The target is small ribosomal subunit protein bS6 from Clostridia.

Target sequence: MNKYELAMILSPVLDEEGRVEEVAKIQATLERFGAKIEKVDDWGKRKLAYEIKKVNEGFYSFTAFEAPADAPAEIESRMRIMENVLRYLIIRKEA

Starting nanobody, numbered sequentially along the chain: QVQLVESGGGLVQPGRSLRLSCAASGYTISDNTIAWYRQAPGKQRELVASITISGITAYADSVKGRFTISRDNGKNTVYLQMNSLKPEDTAVYYCNVILEDYWGQGTQVTVSS

Structure prediction before any mutation:
């Protein structure tokens, strides 16, 4: 089990309920691949450094989790096809 | 076979409380993220609350501070405690296993003077 952080930017066209639902789907995806979620930190809507998919802002969220070493690749493959996720990045936080 | 059965709905006055239950059979709901959705007439179904395997909960802003999702391992059941109910909470409430296509039949909640 390694420690990771998922940084992600969600589409600004989501309303509040849609954003909460998208986060719930992502959390379920993490757990499907063996993640134990430790903390979720929502930063709210922020301006992007450059335009992504014709928008200039997005909702930033950070999820701290522990998972097996092979989980990040599986999680990324699922997140790549989620249309309301503008950007994602998984960073290993240990050693 | 998987079956999700919602119960606990009814007609109540504004400001009152209800507790919804989602009992599962043929599926262990403590092994997945479970969510409560609601659908008002003529509107799309929307997420209200969720609880993950890790116990992380989330709520729509419209219900935050008033609704609480919880899980009972011994009964294979998820609950939605709904306090300070408002007319805007009127809907059919459904439970669902996130990422799976398992839905219950729904339970009607009506908040009206």
């Amino acid at each position: 089990m390694n420690k990771y952080e998922l940084a992600m930017i969600l589409s600004p066209v989501l309303d509040e309920e849609g954003r909460v639902e998208e986060v719930a789907k992502i959390q379920a995806t993490l757990e499907r691949f063996g993640a134990k979620i430790e903390k979720v930190d929502d930063w709210g809507k922020r301006k992007l450094a450059y335009e992504i998919k014709k928008v200039n802002e997005g909702f930033y969220s950070f999820t701290a989790f522990e998972a097996p070493a092979d989980a990040p690749a599986e999680i990324e493959s699922r997140m790549r096809i989620m249309e309301n996720v503008l950007r994602y990045l998984i960073i290993r936080k240990e050693a | 076979q998987v079956q999700l059965v919602e119960s606990g709905g009814g007609l109540v006055q504004p400001g009152r409380s209800l507790r919804l239950s989602c009992a599962a059979s043929g599926y262990t709901i403590s092994d997945n993220t479970i969510a409560w959705y609601r659908q008002a007439p003529g509107k799309q179904r929307e997420l209200v609350a969720s609880i993950t395997i890790s116990g992380i909960t989330a709520y729509a802003d419209s219900v935050k501070g008033r609704f609480t999702i919880s899980r009972d391992n011994g009964k294979n059941t998820v609950y939605l405690q709904m306090n300070s109910l408002k007319p805007e909470d009127t809907a059919v409430y459904y439970c669902n296993v996130i990422l799976e296509d398992y839905w219950g039949q729904g339970t009607q909640v009506t908040v009206s003077s």

All structures and binding effects described here were predicted by computation, and none was measured.

## Mutant 1: position 50

Changing the binder's Ser50 to Ala, in CDR2, had a strongly negative predicted effect. The serine only grazed target Ala24, yet without its hydroxyl the nanobody could not be placed reliably. So faint a contact did not explain the loss. The starting design remained the current lead.

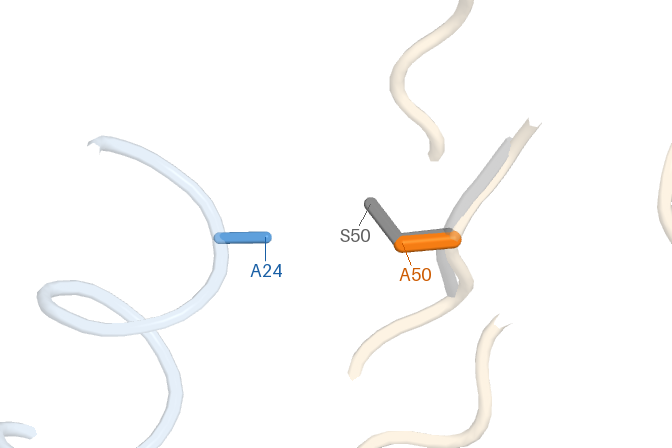
Ser50 to Ala laid onto the earlier pose near target Ala24, with the old side chain gray, the new one orange and the target blue. Only one of the repeated predictions is pictured each time, with dashes for its possible hydrogen bonds; the text follows the consensus of the predictions, so the two can differ.

## Mutant 2: positions 33 and 53

Thr33 to Ser in CDR1 and Ile53 to Gly in CDR2 together had a strongly positive predicted effect. Ser33 still rested against target Ala28 and added hydrogen bonding to target Glu31, partly through its backbone. Gly53 gave up the isoleucine's packing against that glutamate but kept the backbone bond, while binder Thr52 and Ser54 lost their bonds to it.

In CDR3, Ile98 gained contact with target Ala24, and the Leu99 backbone bonded to target Arg32. Less bulk may have let the loops settle better on the target helix. This mutant became the current lead.

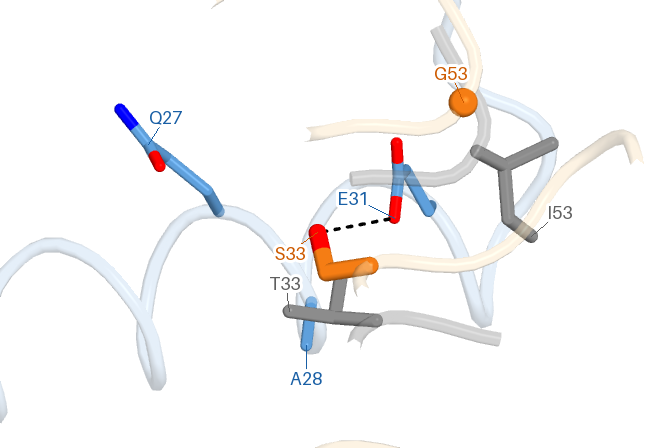
Thr33 to Ser and Ile53 to Gly, with target Gln27, Ala28 and Glu31.

## Mutant 3: position 31

For Asp31 to Gly in CDR1, the predicted effect was neutral. Either residue merely brushed target Glu31, suggesting that this side chain contributed little. Binder Glu46, in the framework, lost its packing against target Glu17 at no evident cost. The mutation was not kept.

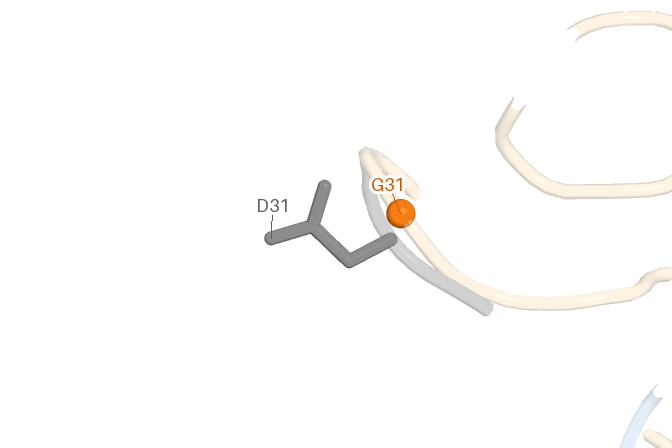
Asp31 to Gly, with no target residue near enough to be drawn.

## Mutant 4: position 98

The predicted effect of Ile98 to Phe in CDR3 was strongly negative. Isoleucine had lain against target Ala24, Lys25 and Ala28, whereas phenylalanine gave no dependable binding arrangement. Alanines let a partner come close to a helix, and the rigid ring was probably too large for that fit.

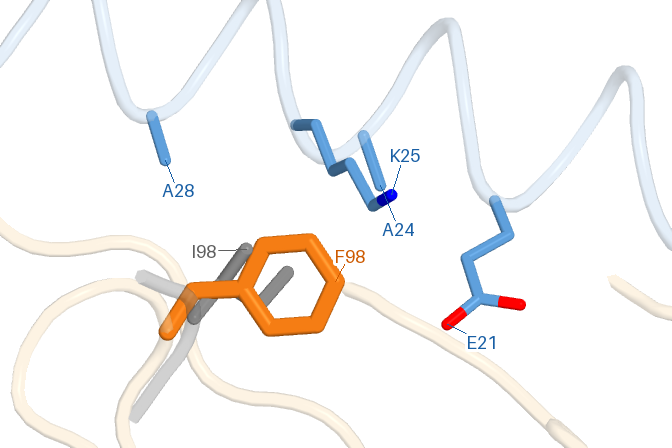
Ile98 to Phe, with target Glu21, Ala24, Lys25 and Ala28.

## Mutant 5: positions 52 and 56

Pairing Thr52 to Lys with Ile56 to Asp, both in CDR2, gave a strongly negative predicted effect. Thr52 had leaned on target Gln27, and Ile56 on Ile37 in the neighbouring target strand. The mutant could not be positioned with confidence. Burying either new charge could have been costly, but their effects were not separable.

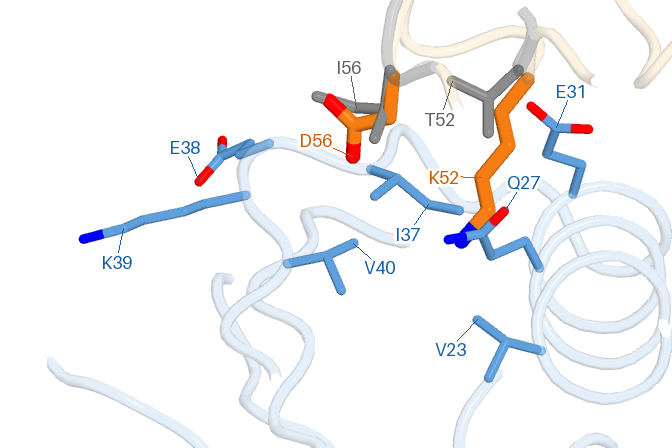
Thr52 to Lys and Ile56 to Asp laid onto the earlier pose, near target Gln27, Glu31, Ile37 and Lys39.

## Mutant 6: positions 53 and 99

Gly53 to Lys in CDR2 came with Leu99 to Pro in CDR3, and the predicted effect was strongly negative. Gly53 had bonded to target Glu31, while Leu99 had spanned target Lys25, Ala28, Thr29 and Arg32. No convincing complex emerged. Lysine may have crowded the helix, and proline may have bent CDR3 and disturbed its backbone bond to target Arg32.

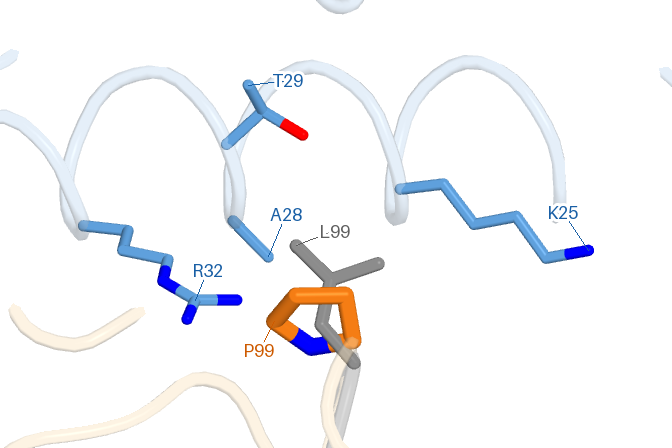
Leu99 to Pro, with target Lys25, Ala28, Thr29 and Arg32.

## Mutant 7: positions 31 and 33

In CDR1, Asp31 to Tyr and the reversion of Ser33 to Thr had a neutral predicted effect. Tyr31 stayed at the margin, and Thr33 reproduced the serine's contacts with target Ala28 and Glu31, hydrogen bonds included. This hinted that Gly53 mattered more than Ser33 in the earlier gain, although the tyrosine blurred the comparison. The current lead was unchanged.

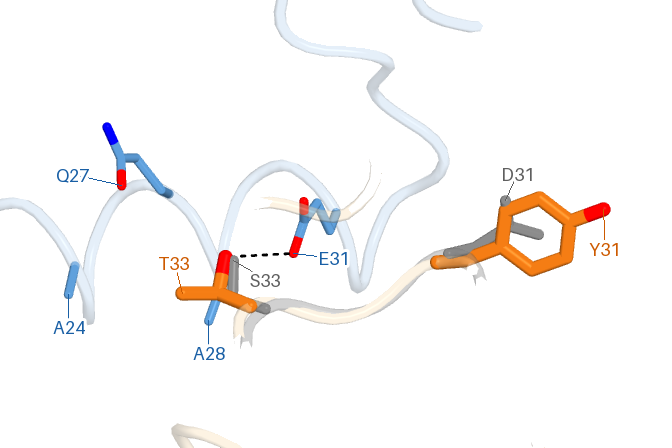
Ser33 to Thr and Asp31 to Tyr, with target Ala24, Gln27, Ala28 and Glu31.

## Mutant 8: position 99

Shortening Leu99 to Val in CDR3 was neutral in its predicted effect. Valine kept only the packing against target Arg32, and binder Glu100 lost its salt bridge to that arginine. The leucine's wider reach was apparently dispensable, though it stayed in the current lead.

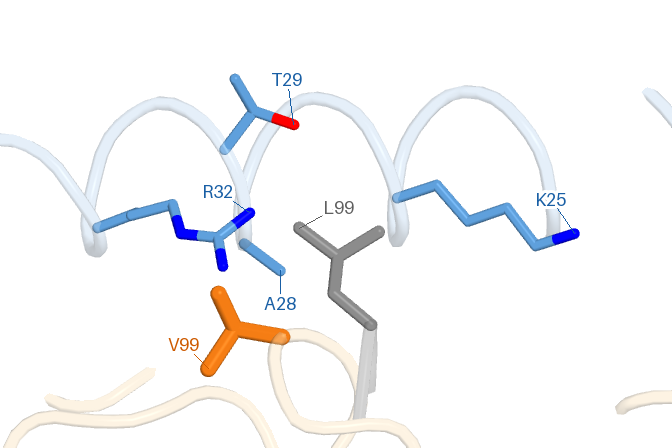
Leu99 to Val, with target Lys25, Ala28, Thr29 and Arg32.

## Mutant 9: positions 31 and 100

Asp31 to Lys in CDR1, combined with Glu100 to Asp in CDR3, had a negative predicted effect. Asp100 preserved the salt bridge to target Arg32, while Lys31 made no lasting contact. Target Glu31 traded its hydrogen bonds with binder Ser33 for bonds with Thr52 and Ser54. That return toward the starting arrangement may explain the decline.

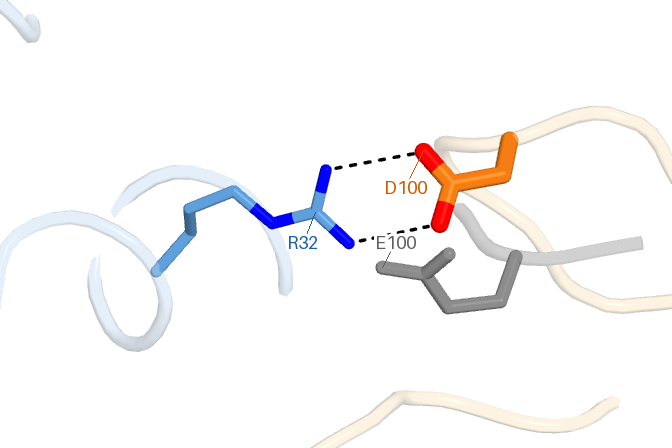
Glu100 to Asp, with target Arg32.

## Mutant 10: positions 56 and 99

With Ile56 to Arg in CDR2 and Leu99 to Thr in CDR3, the predicted effect was strongly negative. The hydrophobic side chains that had met target Ile37 and the helix around target Ala28 both became polar, and the nanobody's placement became uncertain. Since valine had been tolerated at 99, shortening alone seemed an unlikely cause.

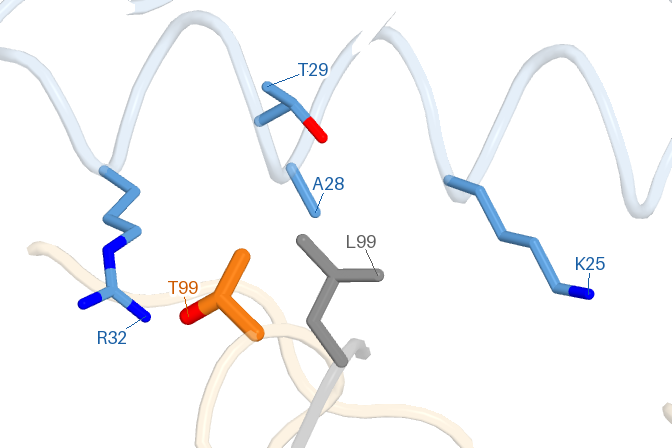
Leu99 to Thr, with target Lys25, Ala28, Thr29 and Arg32.

## Mutant 11: position 50

Enlarging Ser50 to Tyr in CDR2 produced a strongly negative predicted effect. Where serine had hardly reached the target, tyrosine lay against its Val20, Ala24 and Gln27 and hydrogen-bonded to the glutamine. However, binder Ser33 lost its backbone bond to target Glu31, and binder Leu99 left target Lys25. The ring may have made its contacts by displacing the other loops.

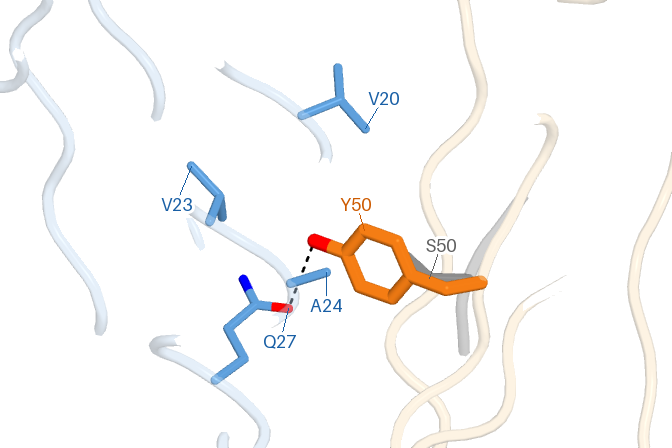
Ser50 to Tyr, with target Val20, Val23, Ala24 and Gln27.

## Mutant 12: position 50

The binder's Ser50 to Leu mutation had a strongly negative predicted effect. The light touch on target Ala24 gave way to a complex that could not be modelled reliably. With alanine and tyrosine also unfavorable, the position seemed to need both small size and polarity.

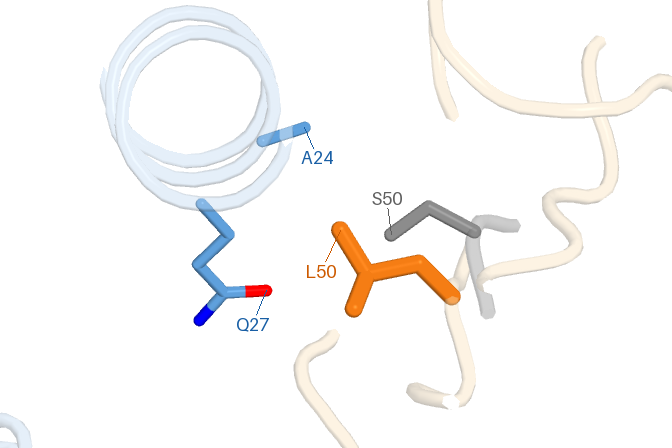
Ser50 to Leu, with target Ala24 and Gln27.

## Mutant 13: position 52

For Thr52 to Val in CDR2, the predicted effect was strongly negative. Valine kept the contact with target Gln27 and added target Ile37, while binder Ile56 reached target Lys39, so the contacts did not account for the result. Valine has nearly threonine's shape, which suggested that the hydroxyl mattered in these partly polar surroundings.

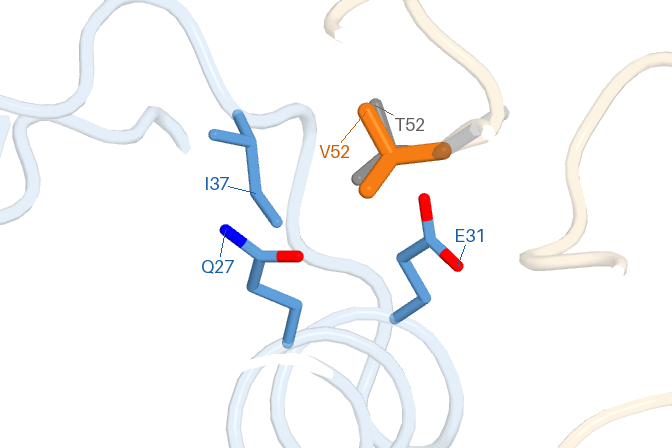
Thr52 to Val, with target Gln27, Glu31 and Ile37.

## Mutant 14: positions 50 and 100

Ser50 to Asn in CDR2 and Glu100 to Leu in CDR3 jointly had a negative predicted effect. Asn50 pressed against target Ala24 and hydrogen-bonded to target Gln27, but Leu100 offered nothing in place of the salt bridge to target Arg32. Binder Leu99 also lost its backbone bond to that arginine, and binder Ile56 came off target Ile37. Either mutation could have been responsible.

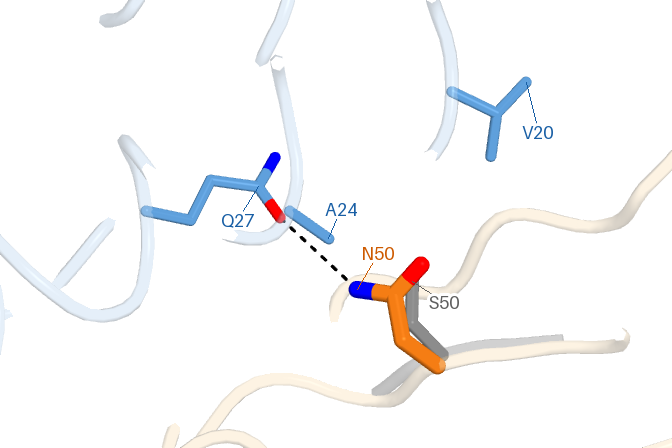
Ser50 to Asn, with target Val20, Ala24 and Gln27.

## Mutant 15: position 32

Changing Asn32 to Lys in CDR1 had a positive predicted effect. Both residues only skimmed target Glu31, and no new contact explained the gain. Longer-range attraction between the lysine and that glutamate was one possibility. Lys32 joined Ser33 and Gly53 in the current lead.

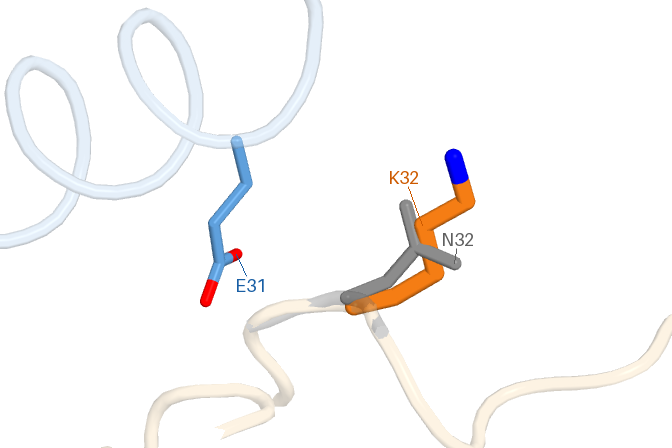
Asn32 to Lys, with target Glu31.

## Mutant 16: positions 31 and 50

The predicted effect of Asp31 to Asn in CDR1 with Ser50 to Arg in CDR2 was strongly negative. Asn31 remained peripheral. Arg50 made closer contact with target Ala24 and bonded to target Gln27, but the binder's framework Tyr37 lost its packing against target Glu21. Earlier results at 50 made arginine the likelier cause, though it was not tested alone.

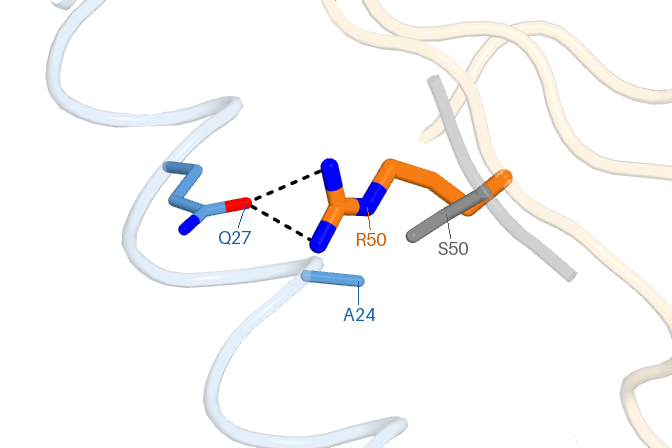
Ser50 to Arg, with target Ala24 and Gln27.

## Mutant 17: position 52

Mutating Thr52 to Arg in CDR2 gave a strongly negative predicted effect. Threonine had fitted against target Gln27, and with arginine no trustworthy placement was found. The long, charged side chain probably could not be accommodated, even with target Glu31 nearby.

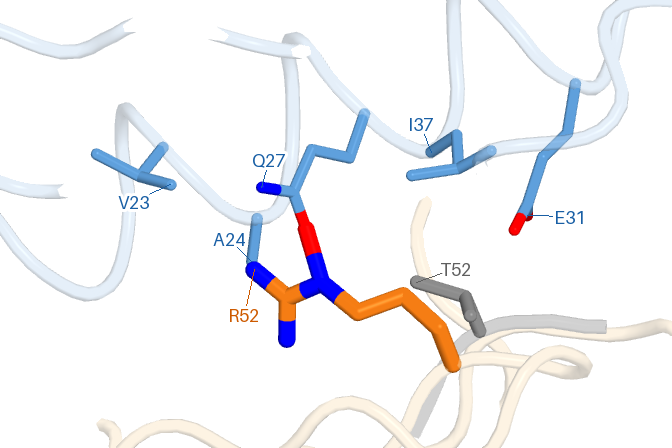
Thr52 to Arg, with target Gln27, Glu31 and Ile37.

## Mutant 18: positions 31 and 52

Asp31 to Asn in CDR1 accompanied Thr52 to Ile in CDR2, and the predicted effect was strongly negative. Asn31 changed little, while Ile52 extended beyond target Gln27 to Glu31 and Ile37. Binder Ser33 lost its backbone bond to target Glu31, and binder Ser54 its bond to the backbone of target Ile37. As with valine, extra nonpolar contact seemed a poor substitute for threonine.

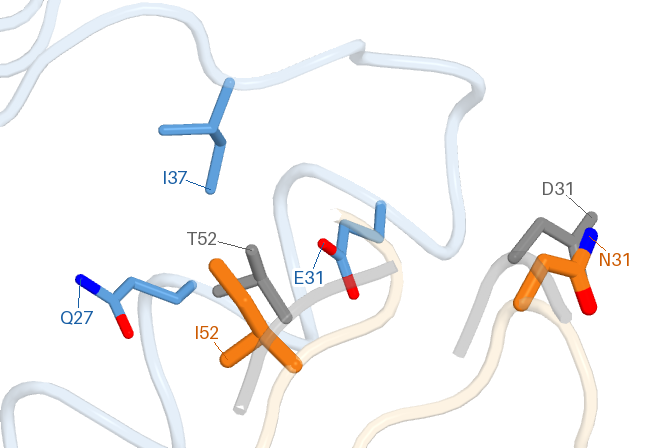
Thr52 to Ile and Asp31 to Asn, with target Gln27, Glu31 and Ile37.

## Mutant 19: positions 58 and 59

Together, Ala58 to Asn and Tyr59 to Phe in CDR2 had a positive predicted effect. Both old residues had only brushed target Val20. Asn58 now hydrogen-bonded to target Gln27, while Phe59 lightly touched target Glu16 and Val20. The new bond, made without disrupting others, was a plausible source of the gain, but neither mutation was tested alone. Both were kept.

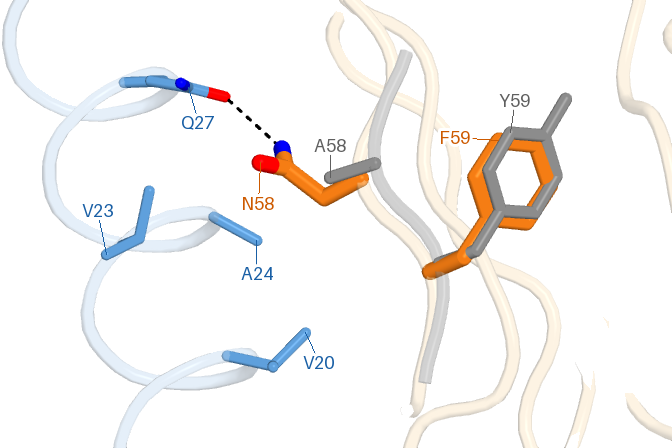
Ala58 to Asn and Tyr59 to Phe, with target Val20, Val23, Ala24 and Gln27.

## The resulting design

Mutant 19 was the best design overall, carrying Asn32 to Lys, Thr33 to Ser, Ile53 to Gly, Ala58 to Asn and Tyr59 to Phe. Relative to the start, the predicted effect was strongly positive, and the interface was modelled with confidence.

Final sequence: QVQLVESGGGLVQPGRSLRLSCAASGYTISDKSIAWYRQAPGKQRELVASITGSGITNFADSVKGRFTISRDNGKNTVYLQMNSLKPEDTAVYYCNVILEDYWGQGTQVTVSS

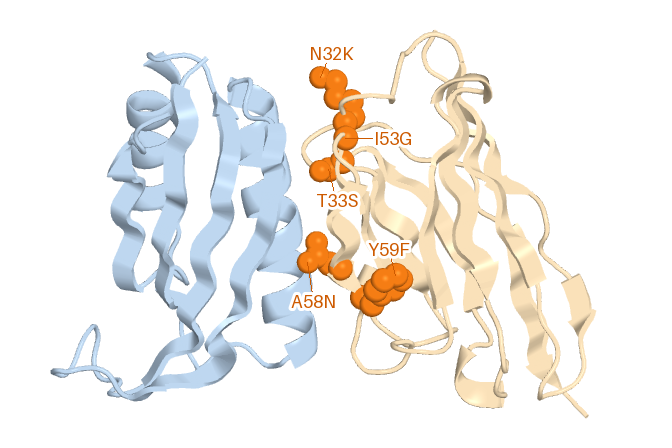
The final complex, with the target pale blue, the binder pale orange and the mutated side chains as orange spheres.

## What this target wants from a binder

The predictions favored aliphatic side chains against the target helix from Ala24 to Arg32: isoleucine at binder position 98, and leucine or valine at 99. Binder Ile56 and Ser54 held the adjacent strand at target Ile37, and framework Tyr37 and Leu47 met target Glu21. Binder Glu100 paired with target Arg32, although that salt bridge did not appear essential.

Around target Gln27 and Glu31, the predictions favored compact hydrogen-bonding residues on the binder: serine or threonine at 33 alongside glycine at 53, serine at 50, threonine at 52, and Asn58 together with Phe59. At the edge, lysine was favored at 32, and position 31 tolerated glycine or tyrosine.

They disfavored an aromatic ring at 98, every replacement tried at 50 and 52, and the double mutants that put a charge at 56, or lysine at 53 with proline at 99. Added contacts alone were a poor guide to predicted binding, especially when existing hydrogen bonds were lost in exchange.